Mutations in an antibody Fv modelled against translation initiation factor IF2/IF5

The target was translation initiation factor IF2/IF5 from Parvarchaeum, possibly a single domain of it: MEYDELVSNILKEKKENKADRFDPPEVDVQQVGQRTVVLLDKLSKYINRPVNHISKYLMHELTAPGQIDESGRVTLGGKFSRKLVNDKIKQYLKEFVICKQCSSPDTQMDKIDKNYFVKCLGCGAEYPVGRIK

The starting Fv, numbered sequentially along each chain, was: VH: EVKLEESGGGLVQPGGSMKLSCAASGFTFSDHFMNWVRQSPEKGLEWVAEIFNKRNKYAIYYAESVKERFTILRDDSKSSVYLQMNSLRAEDTGIYYCSRRPRGNGKKGRTGLDVWGAGTTVTVSS VL: DIQMTQSPTSLSASVGETVTITCRTSENIRKYLTWYQQKQGKSPQVLVYNANKLEDGVPSRFSGSGSGTQYSLKINSLQPEDFGTYYCQHLYKQRSTFGGGTKLEIK

Computed backbone of the complex, before any changes:
Amino acid sequence: MEYDELVSNILKEKKENKADRFDPPEVDVQQVGQRTVVLLDKLSKYINRPVNHISKYLMHELTAPGQIDESGRVTLGGKFSRKLVNDKIKQYLKEFVICKQCSSPDTQMDKIDKNYFVKCLGCGAEYPVGRIK
Amino acid sequence: EVKLEESGGGLVQPGGSMKLSCAASGFTFSDHFMNWVRQSPEKGLEWVAEIFNKRNKYAIYYAESVKERFTILRDDSKSSVYLQMNSLRAEDTGIYYCSRRPRGNGKKGRTGLDVWGAGTTVTVSS
Amino acid sequence: DIQMTQSPTSLSASVGETVTITCRTSENIRKYLTWYQQKQGKSPQVLVYNANKLEDGVPSRFSGSGSGTQYSLKINSLQPEDFGTYYCQHLYKQRSTFGGGTKLEIK
Repeated sequence: MEYDELVSNILKEKKENKADRFDPPEVDVQQVGQRTVVLLDKLSKYINRPVNHISKYLMHELTAPGQIDESGRVTLGGKFSRKLVNDKIKQYLKEFVICKQCSSPDTQMDKIDKNYFVKCLGCGAEYPVGRIK
Repeated sequence: EVKLEESGGGLVQPGGSMKLSCAASGFTFSDHFMNWVRQSPEKGLEWVAEIFNKRNKYAIYYAESVKERFTILRDDSKSSVYLQMNSLRAEDTGIYYCSRRPRGNGKKGRTGLDVWGAGTTVTVSS
Repeated sequence: DIQMTQSPTSLSASVGETVTITCRTSENIRKYLTWYQQKQGKSPQVLVYNANKLEDGVPSRFSGSGSGTQYSLKINSLQPEDFGTYYCQHLYKQRSTFGGGTKLEIK
């Protein structure tokens, strides 16, 4: 096997393994005056969750008022670090995205009336998730 | 030791009925989804039914070939799952396995059926 | 229903050979695929789960690969204890189907 062929095979395997791994992007966080701007669009698409649900969780967990625009930009009242915001995102994933039955990340969320339910595409479990208080 | 033990198989005439039982031990039965899988020389392994746990309201799913003729049931207090088979046909002949779906390990859940019983034989013949 | 096509249906091979068994699915099952080995007179045992994860206690000469609609089980350097029947199974969207099986016989 030629060296170039060997290297190509290794890179193909790494690319394939990376594509299968659940590795949601960290959200971008920018300080703007006395406010914090958080960009949720990439995360929202990756985990298949509405920006307004993610942002509502952040506002609650950080005890901060905020506004959401159509692009997935969330402006929070107060100064919050990138690490703190992304730590809260990790908590969001555990609570609302990762299947509580089988730990699969391949889940979807439906809203029925005012309640949210998670349905796992891996094992088929469907259960309610807590409301954001 | 995690163990599943099927019973209740035997000979039955076409159109007849039969109830299979599966006793579980060595794990928290009430947390797991339970399955019946059958096997014949002609078709190999064939999934039959699954019953979910209490958290998932004991949701039930059947293979199309057995729908409306078979009923899967569970009794968490006895750590047991059952298969009631009615209107049996020759093509229902086979070895019937009880099996369980694994629980996740906190990262990405395991798939498939990780524990199987030894099976019980059902023969549908005149 | 998701269609599962397993090939070959039977395979003869000698000890020390390398063999590959395939499963094709009618739709993307996102690697929710399990490979089983069944020895004559025994119940199936998991070899590989989630398409490419080796079950504990299974020899490293077994490996799984694939994604989307095509999956493979590879057995390097066949041993006498590897002869038997192999099945793939999908579990995705609350449905489960087994492949038709592959009988692996000694040549």

All structures, and the effect ascribed to each sequence change, were computed rather than measured.

Round 1 introduced heavy p.Phe52Met and p.Gly104Pro, and the variant was predicted to bind far more weakly. Phe52, in CDR-H2, had rested against target Gly124, while heavy Gly104 had skimmed the target's Gln101–Ser103 loop. The variant could not be placed reliably. Either losing the flat ring or stiffening CDR-H3 with proline may have been responsible.

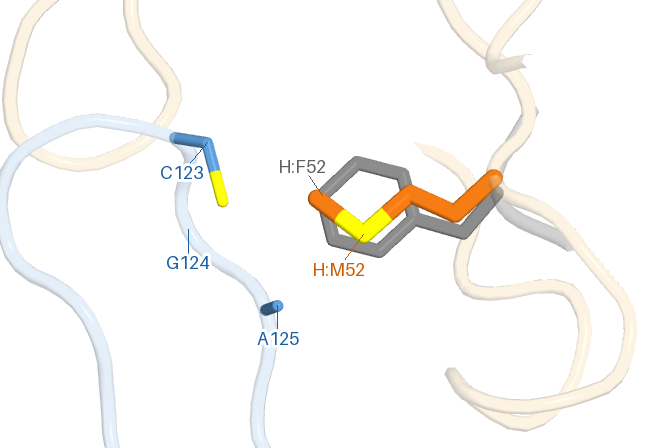
Heavy p.Phe52Met overlaid on the earlier pose near target Cys123, Gly124 and Ala125, with the old side chain gray, the new one orange and target residues blue. Dashes in these pictures mark polar contacts in a single prediction; the description keeps to bonds found in a majority of the models.

In round 2, heavy p.Phe52Tyr and p.Gly106Ser came out far behind in the prediction. Both added little bulk, yet the binding mode became uncertain. Heavy Gly106 had hydrogen-bonded through its backbone to target Ser103, possibly in a conformation that serine disfavors; alternatively, the tyrosine hydroxyl may have fitted poorly beside target Gly124.

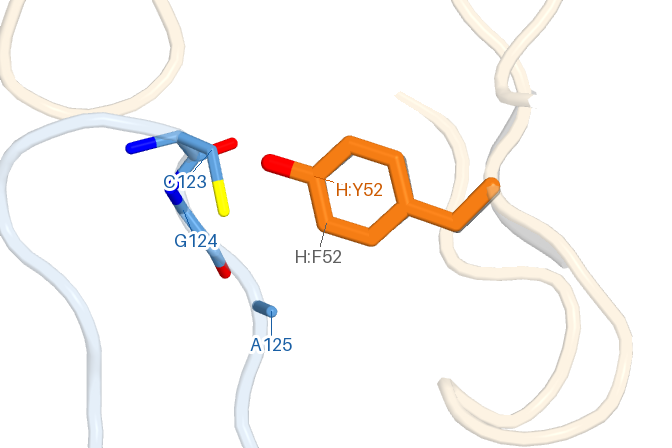
Heavy p.Phe52Tyr overlaid on the earlier pose near target Cys123, Gly124 and Ala125.

Round 3 combined heavy p.Asn53Pro and p.Arg101Gln with light p.Tyr32Asp and p.Lys93Leu, and the predicted effect was strongly negative. Heavy Asn53 had hydrogen-bonded to target Gln101, heavy Arg101 had lain against Cys123, light Tyr32 had bonded to Ser104 and Asp106, and light Lys93 had paired backbones with Leu121. No credible complex emerged. Placing aspartate near target Asp106 was one plausible liability.

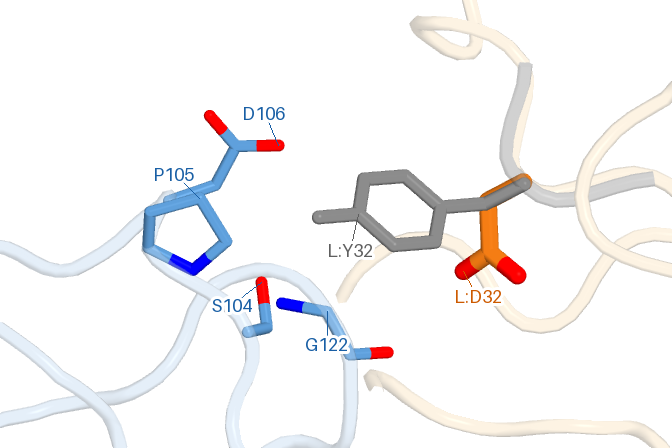
Light p.Tyr32Asp overlaid on the earlier pose near target Ser104, Pro105, Asp106 and Gly122.

With heavy p.Arg55Leu, p.Asn56Thr and p.Arg103Lys and light p.Lys53Arg, the modelled interface improved in round 4. Leu55 packed against target Tyr127, which arginine had only grazed, suggesting a useful nonpolar contact. Thr56 stayed on target Ala125 but gave up the hydrogen bond to the Glu126 backbone. Heavy Lys103 loosened its predecessor's hold on target Gln101, and light Arg53 just reached Asp20. Meanwhile, heavy Arg101 and Asn105 gained hydrogen bonds to target Cys123 and Ser103, respectively. The mutations were carried forward together as the new incumbent.

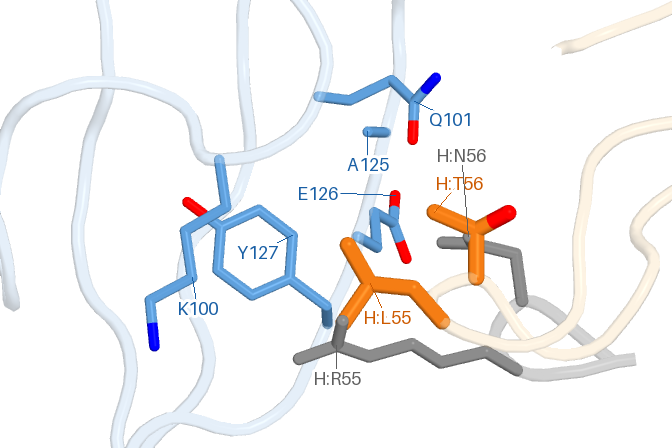
Heavy p.Asn56Thr and p.Arg55Leu with target Lys100, Gln101, Ala125, Glu126 and Tyr127.

Light p.Tyr32Leu and p.Leu91Ile, in round 5, fell far behind the incumbent in the prediction. Tyr32, in CDR-L1, had packed against target Leu121 and Gly122 while hydrogen-bonding to Ser104 and Asp106; Leu91 had merely brushed Gly122. Leucine offers neither ring nor hydroxyl, which may explain why no dependable pose was found, although the isoleucine could have contributed.

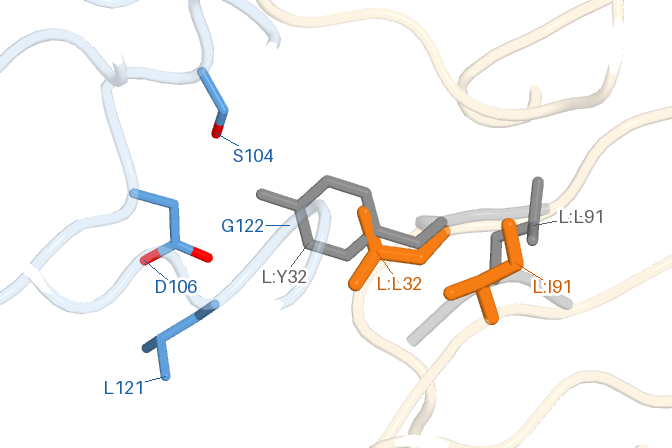
Light p.Tyr32Leu and p.Leu91Ile overlaid on the earlier pose near target Ser104, Asp106, Leu121 and Gly122.

Round 6 paired the reversion heavy p.Leu55Arg with light p.Gln94Glu, and the modelled interface deteriorated sharply. Arg55 left target Tyr127 for Lys100, bonding to its backbone. Light Glu94 traded packing and a hydrogen bond at target Gly124 for a salt bridge with Lys119, and heavy Asn105 lost its bond to Ser103. The new polar contacts apparently did not compensate.

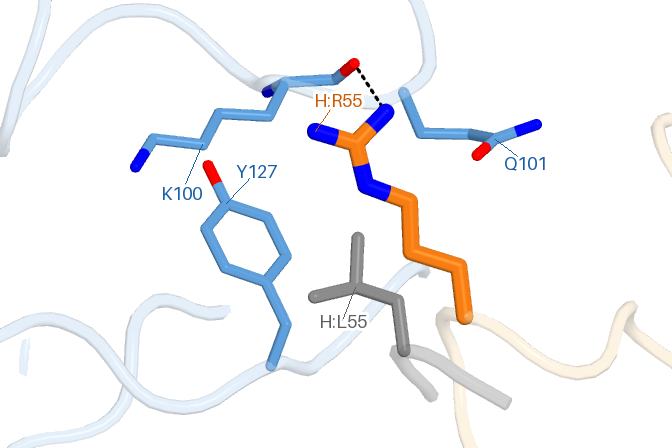
Heavy p.Leu55Arg with target Lys100, Gln101 and Tyr127.

For heavy p.Phe33Thr and light p.Asn52Arg in round 7, predicted binding was much weaker. Phe33, in CDR-H1, had spanned target Gln101 and Cys123, whereas threonine engaged only Gln101, adding hydrogen bonds. Light Arg52 replaced a hydrogen bond to target Asp20 with salt bridges to Glu16 and Asp20. However, heavy Asp31 and Gly104 lost their bonds to target Gln101, and heavy Leu55 left Tyr127. These losses perhaps outweighed the peripheral gains.

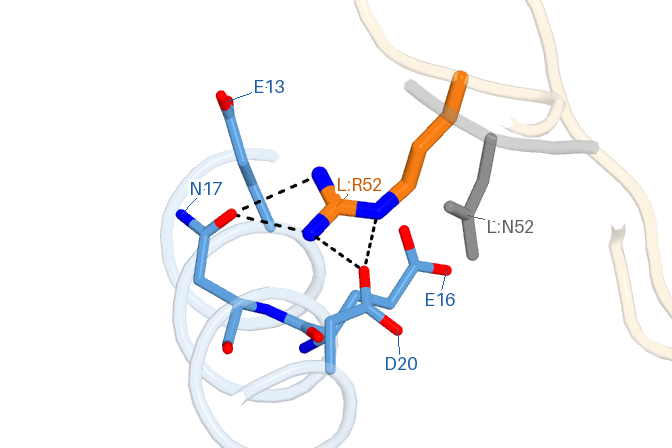
Light p.Asn52Arg with target Glu13, Glu16, Asn17 and Asp20.

Round 8 brought heavy p.Asn53Gly and p.Leu55Phe together with light p.Arg53Asn and p.Leu91Gln, to a strongly negative predicted effect. Glycine removed the hydrogen bond to target Gln101, while Phe55 spread across Lys100, Gln101 and Tyr127. The light mutations altered little directly. The pose shifted, and heavy Asp31, Gly104 and Asn105 lost their backbone bonds to the target loop, suggesting that broader packing could not replace this polar network.

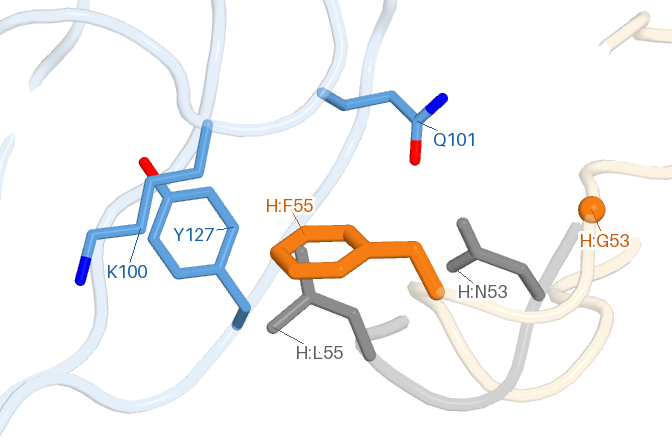
Heavy p.Leu55Phe and p.Asn53Gly with target Lys100, Gln101 and Tyr127.

Heavy p.Phe52Gly and p.Leu55Phe were predicted to bind far more weakly in round 9. They removed the ring lying on target Gly124 and enlarged the side chain on Tyr127, leaving no trustworthy pose. A target glycine exposes its backbone to a flat partner, and a ring at position 55 was probably no substitute.

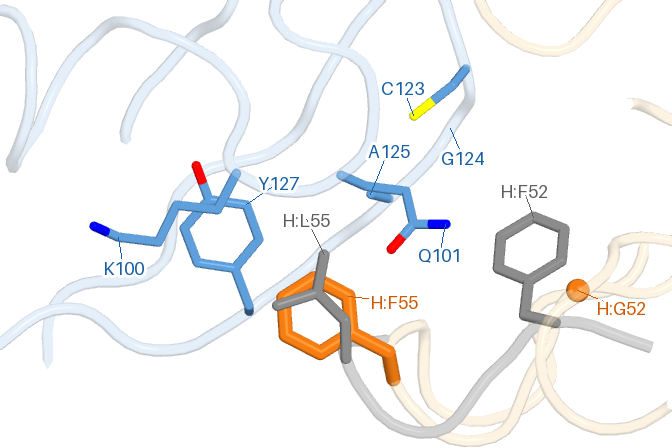
Heavy p.Leu55Phe and p.Phe52Gly with target Lys100, Gln101, Cys123, Gly124, Ala125 and Tyr127.

Round 10 introduced heavy p.Asn105Asp and p.Gly109Ile, both in CDR-H3, and the variant was predicted to bind more tightly. Asp105 retained the backbone hydrogen bond to target Ser103. Ile109 exchanged glycine's backbone bond to that serine for packing against target Ser104 and Pro105, whose ring suits an aliphatic neighbor. Heavy Thr56 also reached target Tyr127, and light Tyr32 moved its packing from Leu121 to Ser104. Added nonpolar contact was a plausible cause, though neither mutation was tested alone. This variant became the incumbent.

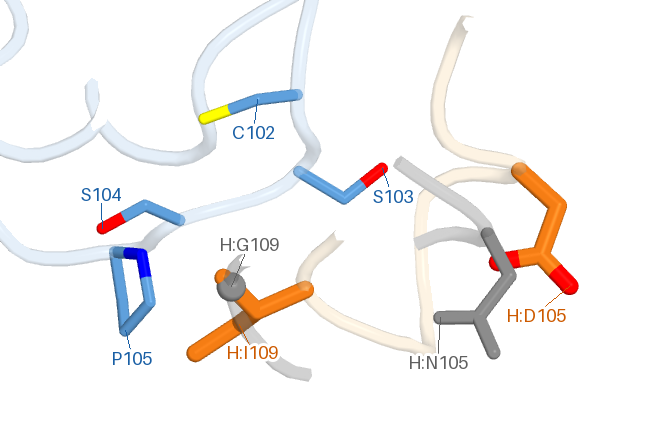
Heavy p.Gly109Ile and p.Asn105Asp with target Cys102, Ser103, Ser104 and Pro105.

In round 11, heavy p.Phe33Tyr, p.Phe52Trp and p.Lys108Leu with light p.Asn52Lys made the modelled interface much worse. Both enlarged rings reached target Cys123, with Tyr33 leaving Ala125. Heavy Leu108 met target Arg21, and light Lys52 formed a salt bridge with Asp20. The Fv shifted, however, taking heavy Leu55 and Thr56 off target Tyr127 and switching the backbone partner of heavy Gly104 from Gln101 to Cys102. The larger rings may have disturbed a close fit.

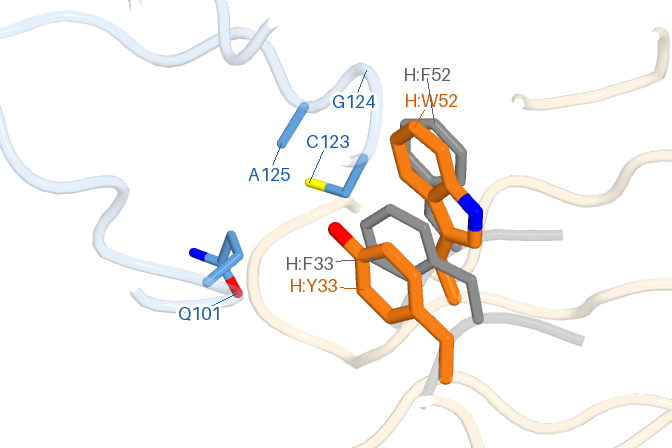
Heavy p.Phe33Tyr and p.Phe52Trp with target Gln101, Cys123, Gly124 and Ala125.

Heavy p.Phe33Tyr returned with heavy p.Lys108Arg in round 12, and the predicted effect was strongly negative. Phe33 had packed against target Gln101 and Ala125, while Lys108 had only skirted Cys102 and Ser103. With no reliable model of the variant, the contacts could not explain so large a loss from such conservative changes.

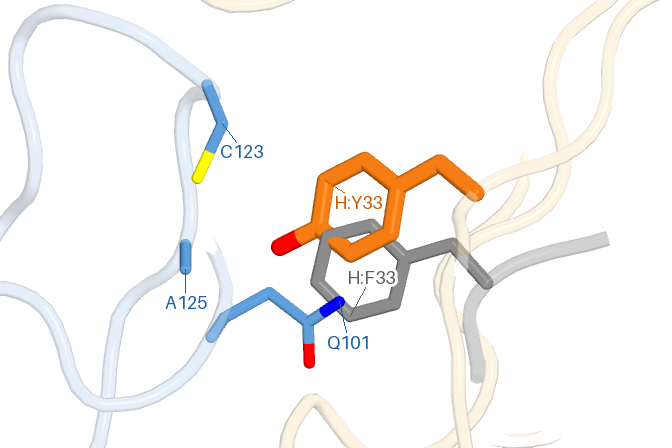
Heavy p.Phe33Tyr with target Gln101, Cys123 and Ala125.

Round 13, comprising heavy p.Phe33Leu and p.Arg101Gly and light p.Leu91Trp and p.Tyr92Arg, came out far behind in the prediction. Heavy Arg101 had packed on target Cys123 and bonded to its backbone, and light Tyr92 had covered Leu121 through Gly124. Removing these side chains and the Phe33 ring, while adding bulk near target Gly122, probably dismantled much of the central packing. The pose was left undetermined.

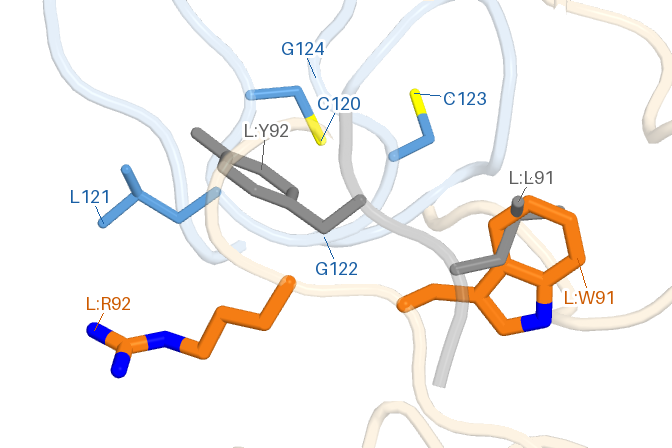
Light p.Tyr92Arg and p.Leu91Trp overlaid on the earlier pose near target Cys120 through Gly124.

The modelled interface deteriorated greatly with heavy p.Ile109Leu and light p.Tyr92Trp in round 14. Leu109 touched target Cys102 and Ser104 but no longer Pro105. Trp92 exchanged Cys123 and Gly124 for Asp106. Light Lys93 lost its salt bridge to target Glu126, and heavy Arg110 its backbone bond to Cys102, although light Lys93 and Gln94 made other hydrogen bonds. Side-chain shape seemed to matter even within a chemical class.

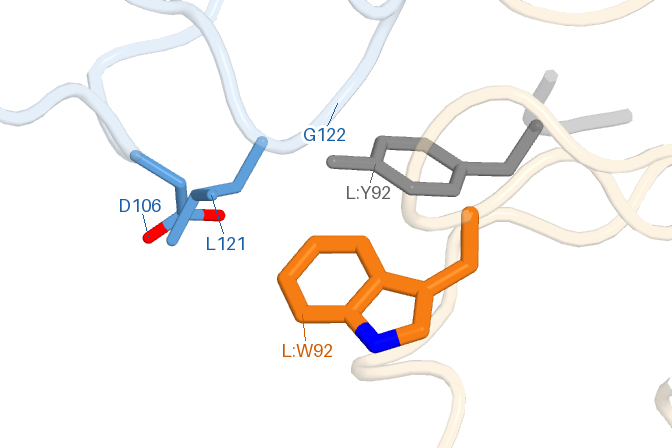
Light p.Tyr92Trp near target Asp106, Leu121 and Gly122, with the old binder overlaid on the new pose.

Round 15 combined heavy p.Leu55Met, p.Gly104Lys and p.Arg110Phe with light p.Tyr92Lys, and predicted binding weakened severely. Met55 abandoned target Tyr127 for Lys100 and Gln101. Heavy Lys104 and Phe110 lacked their predecessors' backbone bonds to target Gln101 and Cys102, and light Lys92 made no stable contact. The pose moved, consistent with several anchors being lost at once.

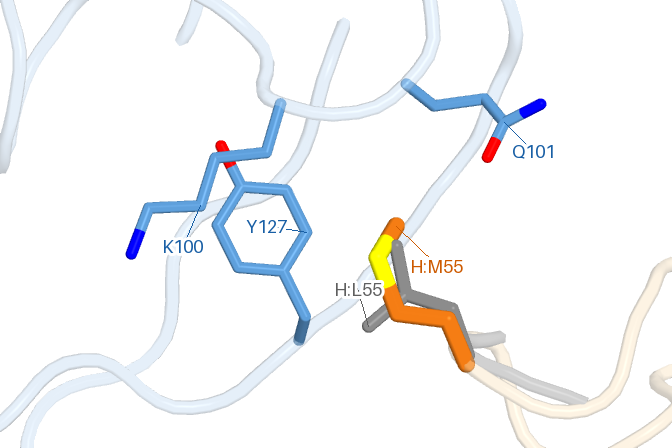
Heavy p.Leu55Met near target Lys100, Gln101 and Tyr127, with the old binder overlaid on the new pose.

In round 16, heavy p.Pro102Arg, p.Ile109Val and p.Arg110His with light p.Tyr32Phe ranked far behind in the prediction. Heavy Arg102 lost proline's marginal contact with target Gln101, and the shorter Val109 missed Pro105, though His110 preserved the backbone bond to Cys102. Light Phe32 kept its packing but, lacking a hydroxyl, lost the hydrogen bonds to target Ser104 and Asp106, a likely contributor. Light Tyr92 also withdrew from target Cys123 and Gly124.

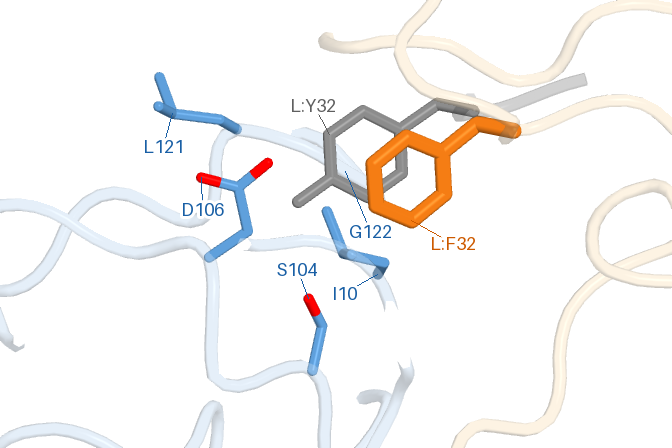
Light p.Tyr32Phe with target Ile10, Ser104, Asp106, Leu121 and Gly122.

The round 10 variant was therefore the best overall, with a confidently modelled interface that ranked far above the start. It carried heavy p.Arg55Leu, p.Asn56Thr, p.Arg103Lys, p.Asn105Asp and p.Gly109Ile, and light p.Lys53Arg.

Its sequence was: VH: EVKLEESGGGLVQPGGSMKLSCAASGFTFSDHFMNWVRQSPEKGLEWVAEIFNKLTKYAIYYAESVKERFTILRDDSKSSVYLQMNSLRAEDTGIYYCSRRPKGDGKKIRTGLDVWGAGTTVTVSS VL: DIQMTQSPTSLSASVGETVTITCRTSENIRKYLTWYQQKQGKSPQVLVYNANRLEDGVPSRFSGSGSGTQYSLKINSLQPEDFGTYYCQHLYKQRSTFGGGTKLEIK

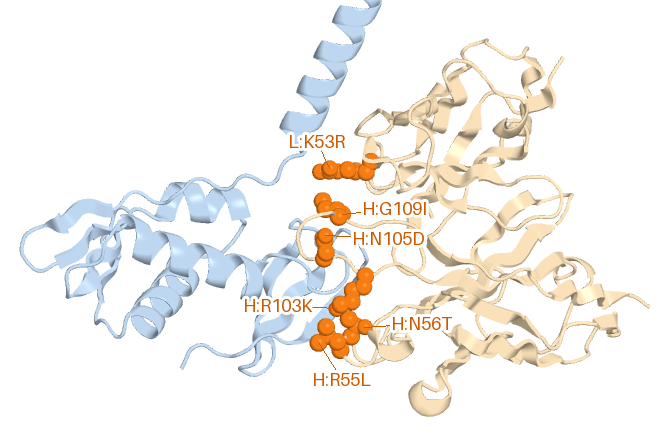
The final complex, with the target pale blue, the binder pale orange and side chains differing from the start as orange spheres.

Because mutations always came in groups, preferences at single positions remained inferences. Along the target's Lys100–Asp106 loop, the predictions favored backbone hydrogen bonds from heavy Asp31 and CDR-H3, glycine at heavy 104 and 106, an amide at heavy 53 for Gln101, and isoleucine at heavy 109 against Pro105. They also favored tyrosine at light 32, bonding to target Ser104 and Asp106. Across target Leu121–Tyr127, they favored phenylalanine at heavy 33 and 52, tyrosine at light 92, arginine at heavy 101 on Cys123, and compact leucine and threonine at heavy 55 and 56 on Tyr127. Basic light residues 30, 31 and 93 complemented target Asp106, Asp20 and Glu126, respectively. The predictions argued against enlarging or removing the central rings, drawing heavy 55 away from target Tyr127, and gaining peripheral salt bridges at the expense of the loop's hydrogen bonds.